Antibody variants against a bacterial glyoxalase-like domain protein

The surface this antibody covers is a patchwork of strands, loops and a little helix, with hydrophobic side chains lying among charged ones. It belongs to a bacterial glyoxalase-like domain protein, and the binder is an Fv, a pair of heavy and light variable domains. Every structure and binding outcome here is a computed prediction, with no measured affinity behind it.

Target sequence: MNNKYRYHHLGIPTTIPVDGEKYLPDYKIYHCGYEDSEFGIEWMRYESDCKLPEIVKTIPHVAFEVDNIFDAIKGRKVIIEPNSPSDGVIVAFIEENGAPIELIQTKK

Starting design: VH: QVQLVQSGAEVKKPGSSVKVSCKASGYNFLSGAISWVRQAPGQGLEWIGGIFPDFDLPNYNAKFQGRVTITVDKSTTTAYMELSSLRSEDTAVYFCARNAIGYFSPEFAVWGQGTTVTVSS VL: DIQMTQSPSSLSASVGDRVTITCKASQSINAMLAWYQQKPGKAPKFLIYAADSRESGVPDRFSGSGSGTDFTLTISSLQPEDFATYFCQQTVQQPFTFGQGTKLEIK

This is the structural model for those sequences.
């Protein structure tokens, strides 16, 4: 069995500010929690003018680390093409069974 | 201020190759992506491909797969696009562009000045 | 590939006019559409992202609208510096395709 998808976090949308959240001004997103969470739970709060697809803003997503982002999206229903929101990270979103899946390639 | 400065114009024969450079300055070169877009005379824009410099990870428009190679030199903060097996229809202005940060899509926020490549008839 | 079709291919207008340029996608792109301005001999200039949001420094006479397959760029009162070619681009899937352009000329 190939370990192609390594669990990274569960992202849960919220409209309520969470203590300790960090702001990403370029994305208009507040996020909190996964780095200190044993089970990788991240709370996500999206500003009203955040331009992410509605599915990403309203449905929880599971994130997986992958070795090559372009291989991982091949044949998938892509909703956000690979992009680099911060140094050392490339992310993409696909849709699987009606839910968003985040794919993450980190520099190793 | 973010700047992309490209190499000078090229005149090439059919069947040869061209390599265009794009020197980036004024930002962290390892963030985001650099893309290449071309424009044939009097025509629209065509995305060729791009690269994530931190990962040395290129991606290409399938139309150009097999003829194009996009690379970076991190030490000189320079991206390169090499197009081989040139044809007359490859005559165009070639632009590099930096993708926008924070918009989850590949808008081209900053552009190089363009490099004219002429493939002789 | 997603095909982007602009109309009109060219139009003539006067300073002070209101103009509208349309862009149609061959399939739904949600709101994932950008607009660019290009003057002869120059690189394109980024204007609009996400169909309706102006990039920093873009005058408010430029506005975008639409979702799904049908999009518009409106210039509410033309200025002399607005005579250029305008391109739309879908940003939802690779290859990131552009419309063929709309040339806006002084009458």

Numbering runs sequentially along each chain. Binder residues are marked heavy or light, and all others are the target's. Each design is made from and compared with the working design, the best so far.

Problem. What happens when the starting design takes heavy Phe55Arg in CDR-H2 and heavy Gly102Gln in CDR-H3?

Solution. It ranks far lower. Heavy Phe55 originally rests against target Gly88, Val89, Ile90 and the stretch from Gln105 to Lys107, while heavy Gly102 grazes Asp26 and Tyr27. The variant cannot be placed reliably, so we can only infer that trading the ring for a charge, or crowding the glycine's place, spoils the fit.

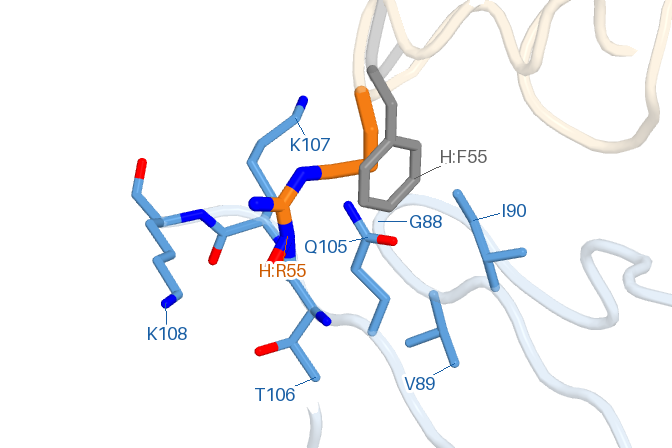
Heavy Phe55Arg, with the old side chain gray, the new one orange, and target residues including Val89, Ile90 and Lys107 blue. Each close-up shows one of several predicted models, with close polar atoms joined by dashes; the text follows the consensus of the predictions, so the two can differ.

Problem. How do heavy Asn28Thr, Asp54Ser and Tyr103Gly fare, one in each heavy CDR?

Solution. Predicted binding is weaker. Heavy position 28 loses its hydrogen bond to target Asp87. Heavy Ser54 hydrogen-bonds to Asp87 and, through its backbone, to Lys107, but lacks the aspartate's salt bridge with Lys107 and bond to Gly88. Heavy position 103 only brushes the target either way. The lost polar contacts may matter, though no swap is isolated.

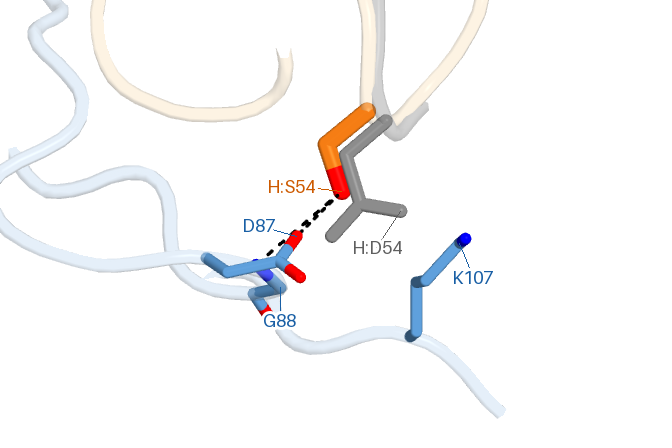
Heavy Asp54Ser beside target Asp87, Gly88 and Lys107.

Problem. Suppose we combine heavy Asp54Trp with light Asp52Glu in CDR-L2. What follows?

Solution. Predicted affinity falls sharply. Both aspartates form salt bridges, the heavy with target Lys107 and the light with Lys51. A bulky indole or a longer acid could upset these pairings, but the variant yields no trustworthy structure to check.

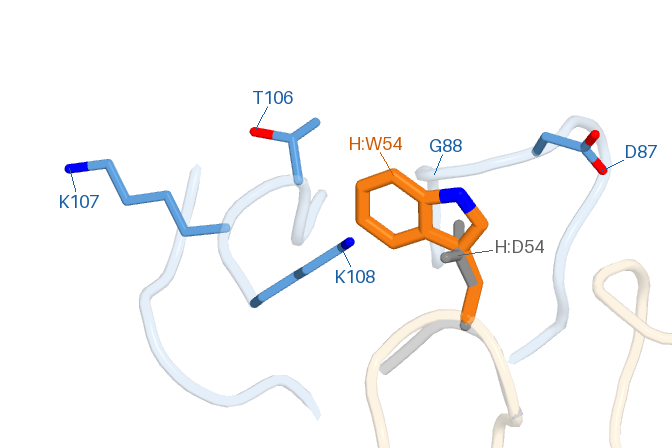
Heavy Asp54Trp near target Asp87, Gly88 and Lys107.

Problem. What does heavy Pro106Asn do by itself in CDR-H3?

Solution. It ranks far higher and becomes the working design. The proline has no lasting contact, and the asparagine only skims target Glu81 and Pro82, but heavy Tyr103 now settles against Val91. Proline restricts the backbone, so removing it plausibly lets the whole loop sit better.

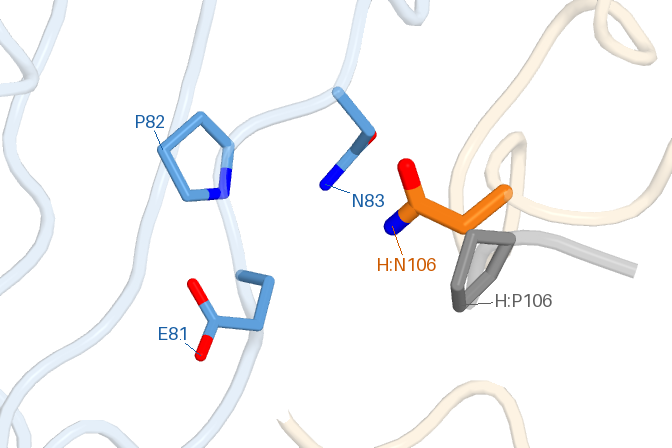
Heavy Pro106Asn with target Glu81, Pro82 and Asn83.

Problem. Where do heavy Leu57Val in CDR-H2 and light Asp52Thr take us?

Solution. This design is predicted to bind far worse. The valine still meets target Phe70, as the leucine does, but the neutral threonine gives up the salt bridge to Lys51 and finds no replacement. That loss is the more visible suspect, although the shorter valine may contribute.

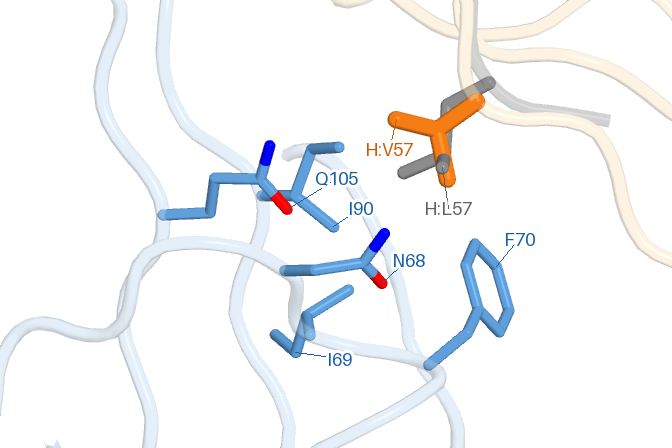
Heavy Leu57Val among target Ile69, Phe70 and Ile90.

Problem. What would you expect from light Gln94Leu in CDR-L3?

Solution. It is predicted to be harmless, ranking about level, and the working design stays. Both residues lie against target Glu81 and hydrogen-bond to it through their own backbone, which probably explains why the side-chain amide is dispensable.

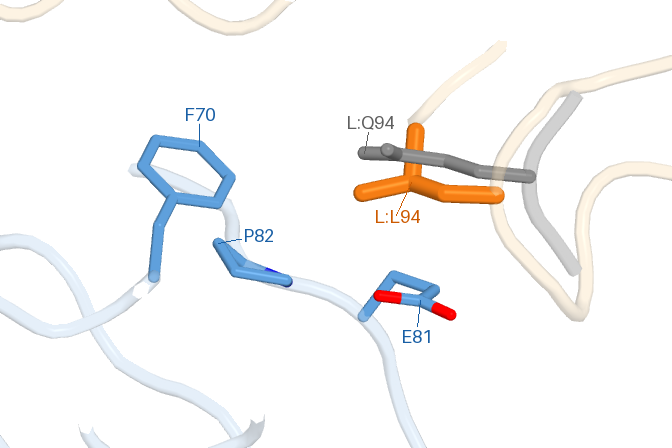
Light Gln94Leu beside target Phe70, Glu81 and Pro82.

Problem. How does the pair heavy Asp54Glu and heavy Gly102Pro compare?

Solution. It ranks lower. The glutamate still touches target Lys107 and bonds to the Gly88 backbone, but loses the salt bridge and hydrogen bond to Lys107 and brings its negative charge near Asp87. The proline lacks the glycine's faint contacts with Asn83 through Pro85, and heavy Tyr103 leaves Val91. Repulsion, a stiffer loop or both could be responsible.

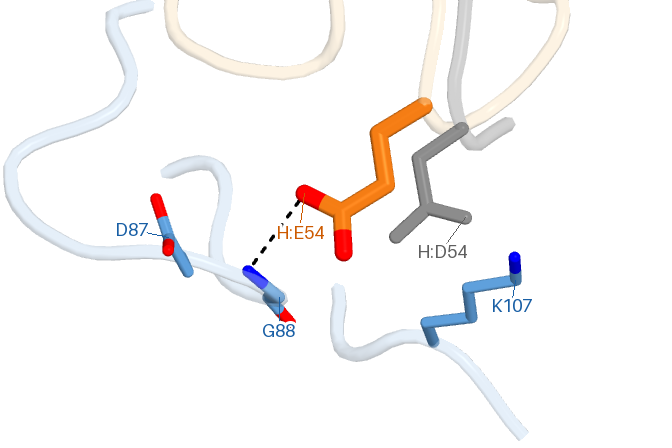
Heavy Asp54Glu with target Asp87, Gly88 and Lys107.

Problem. What comes of exchanging one aromatic for another, with heavy Phe55Trp?

Solution. The swap is predicted to be harmful. Tryptophan keeps the contacts with target Gly88, Val89, Ile90 and Gln105 but loses Thr106 and Lys107. The larger ring covers less of the patch, suggesting that shape matters here as well as hydrophobicity.

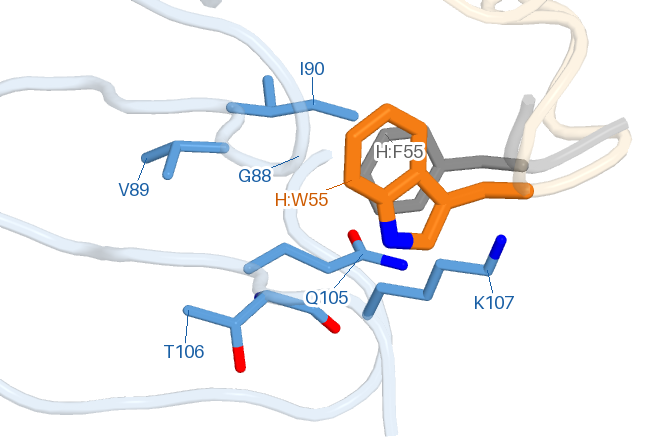
Heavy Phe55Trp with target Gly88 through Ile90 and Gln105 through Lys107.

Problem. What if light Gln94Leu returns alongside heavy Ser105Arg in CDR-H3?

Solution. Predicted affinity rises, and both swaps enter the working design. Where the serine only grazes target Asn83 and Ser84, the long, positive arginine reaches Asp26 and forms a salt bridge. Heavy Phe104 leaves Lys51, gaining Tyr27, Ile80 and a backbone hydrogen bond to Asn83, though heavy Phe52 and Tyr103 lose some packing. Light Leu94 holds Glu81 as before and makes little difference alone, so the arginine probably drives the gain.

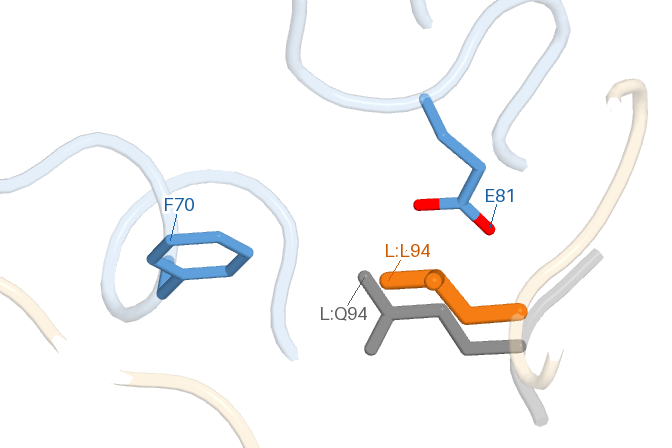
Light Gln94Leu next to target Phe70 and Glu81.

Problem. How does this working design respond to heavy Asp54Tyr?

Solution. It is predicted to bind worse. The aspartate lies against target Lys107 and makes a backbone hydrogen bond to it, whereas the tyrosine rests on Gly88 instead. A short acid seems better suited to this spot beside a lysine.

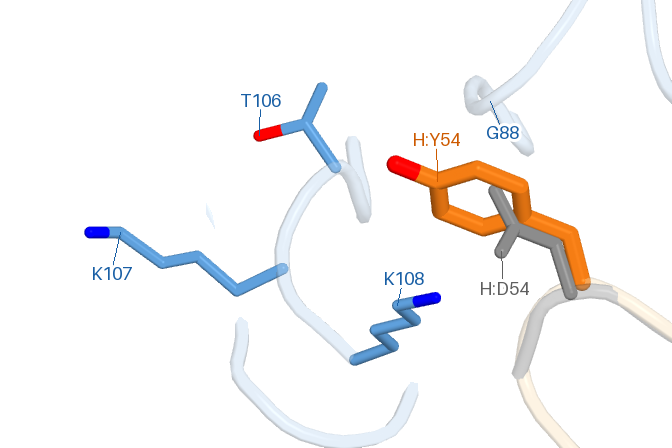
Heavy Asp54Tyr near target Gly88, Thr106 and Lys107.

Problem. What is the effect of light Asn30Val in CDR-L1?

Solution. Predicted binding is essentially unchanged, and the swap is not kept. The valine retains target Pro53 and adds Leu52, so an extra hydrophobic contact need not bring a better rank.

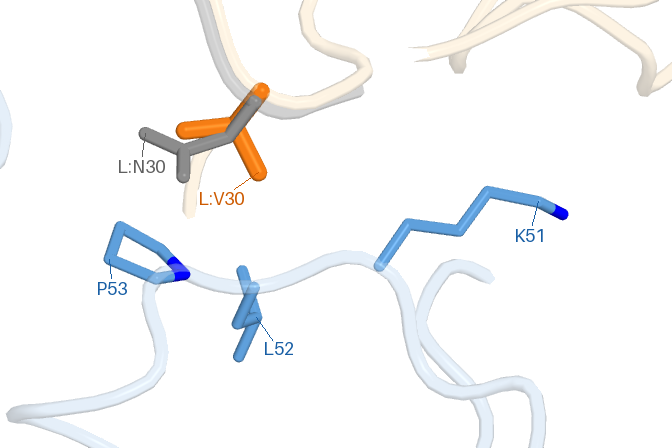
Light Asn30Val beside target Lys51, Leu52 and Pro53.

Problem. Take heavy Leu57Phe, heavy Ile101Ser in CDR-H3 and light Ala50Val in CDR-L2. Where does that design land?

Solution. It ranks far lower. The phenylalanine extends from target Phe70 to Asn68 and Gln105, but the serine loses the isoleucine's glancing contacts. Light position 50 shifts from Tyr27 to Lys51, and light Tyr49 stops packing against Asp26. A poorer fit around Asp26 and Tyr27 is possible, but the contacts do not clearly explain so large a drop.

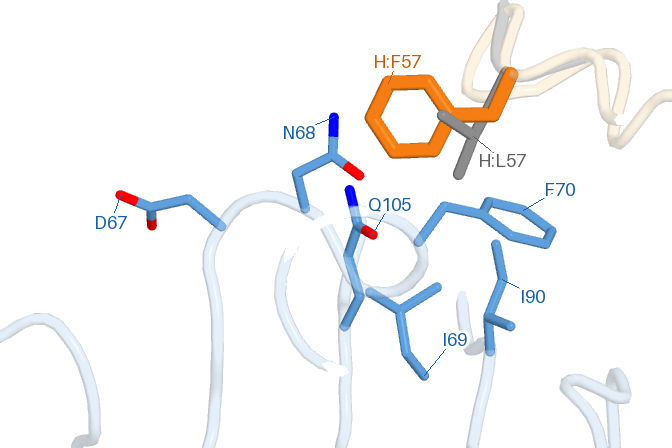
Heavy Leu57Phe among target Asn68, Phe70 and Gln105.

Problem. And what of heavy Phe108Leu in CDR-H3, light Met32Phe in CDR-L1 and light Val92Phe in CDR-L3?

Solution. Predicted binding is stronger, and all three are carried forward. Light Met32 only brushes target Tyr27 and Ile80, while its replacement packs against Tyr27, Leu52 and Pro53, a hydrophobic cluster suited to a ring. Light position 92 still just skims Ile79 and Glu81, and heavy position 108 has no steady contact either way. The new packing is a plausible cause, but the credit belongs to the three together.

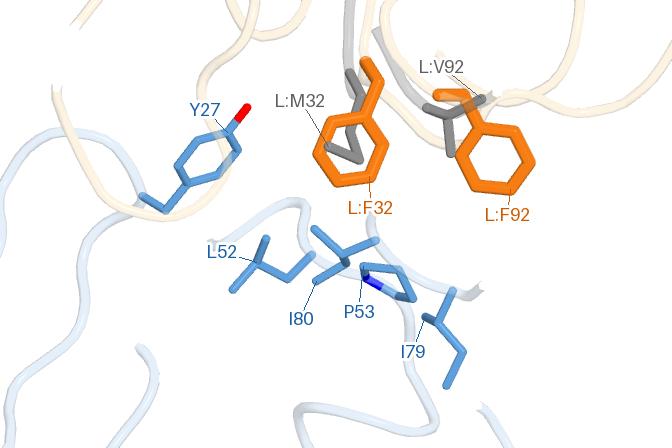
Light Met32Phe and Val92Phe with target Tyr27, Leu52, Pro53, Ile79 and Ile80.

Problem. What happens with a framework swap, light Tyr49Asn?

Solution. It ranks about the same, so the working design stands. The tyrosine touches and hydrogen-bonds to target Asp26, and the asparagine does neither. Heavy Tyr103 gains contacts with Tyr27, which may compensate, although other contacts are lost too.

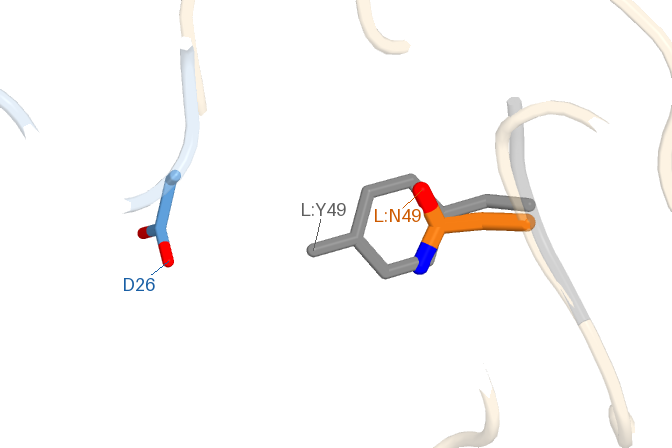
Light Tyr49Asn beside target Asp26.

Problem. How do two new charges, heavy Ile101Lys and light Asn30Asp, play out?

Solution. Predicted affinity holds about steady, and neither is adopted. The lysine replaces faint contacts with packing against target Ser86 and a salt bridge to Asp87, while light Asp30 keeps Pro53. The cost of stripping water from charges, or heavy Tyr103 slipping off Val91, may cancel the benefit.

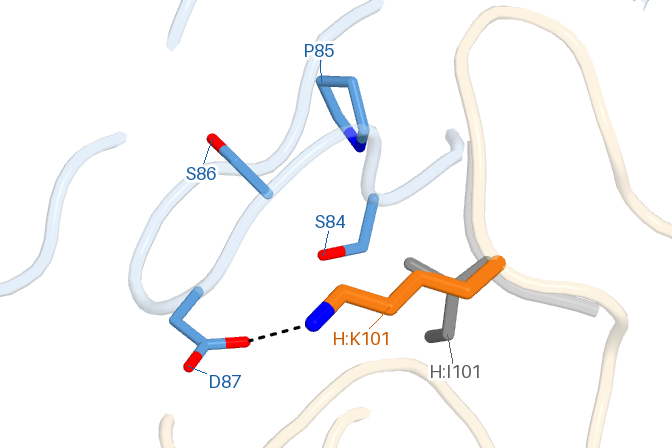
Heavy Ile101Lys alongside target Ser84 through Asp87.

The best design overall carries heavy Ser105Arg, Pro106Asn and Phe108Leu with light Met32Phe, Val92Phe and Gln94Leu. It ranks far higher than the start, and its interface is modelled with confidence.

Final design: VH: QVQLVQSGAEVKKPGSSVKVSCKASGYNFLSGAISWVRQAPGQGLEWIGGIFPDFDLPNYNAKFQGRVTITVDKSTTTAYMELSSLRSEDTAVYFCARNAIGYFRNELAVWGQGTTVTVSS VL: DIQMTQSPSSLSASVGDRVTITCKASQSINAFLAWYQQKPGKAPKFLIYAADSRESGVPDRFSGSGSGTDFTLTISSLQPEDFATYFCQQTFQLPFTFGQGTKLEIK

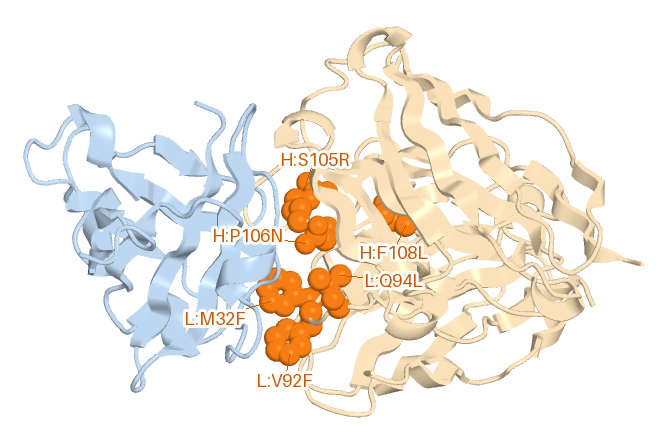
The final complex, with the target pale blue, the binder pale orange and the side chains that differ from the start as orange spheres.

What, then, does this target want? The predictions favor aromatic rings on its hydrophobic patches: heavy Phe55 against Val89 and Ile90, and probably light Phe32 against Tyr27, Leu52 and Pro53. Heavy Phe52 and Phe104 also carry much of the modelled interface, though neither is varied. In CDR-H3, the predictions favor heavy Arg105 reaching Asp26, and heavy Asn106, which in the final model hydrogen-bonds to the Pro82 backbone. They also favor short acids beside the target's lysines, heavy Asp54 at Lys107 and light Asp52 at Lys51, although the latter is only changed in company.

Light positions 30, 49 and 94 tolerate the swaps tried. The choices to avoid are proline at heavy 106, tryptophan at heavy 55 and tyrosine at heavy 54. Every design that replaces heavy Asp54, Leu57 or Gly102, or light Asp52, is predicted to bind worse, so these are safest left alone, even where combined swaps leave the blame uncertain.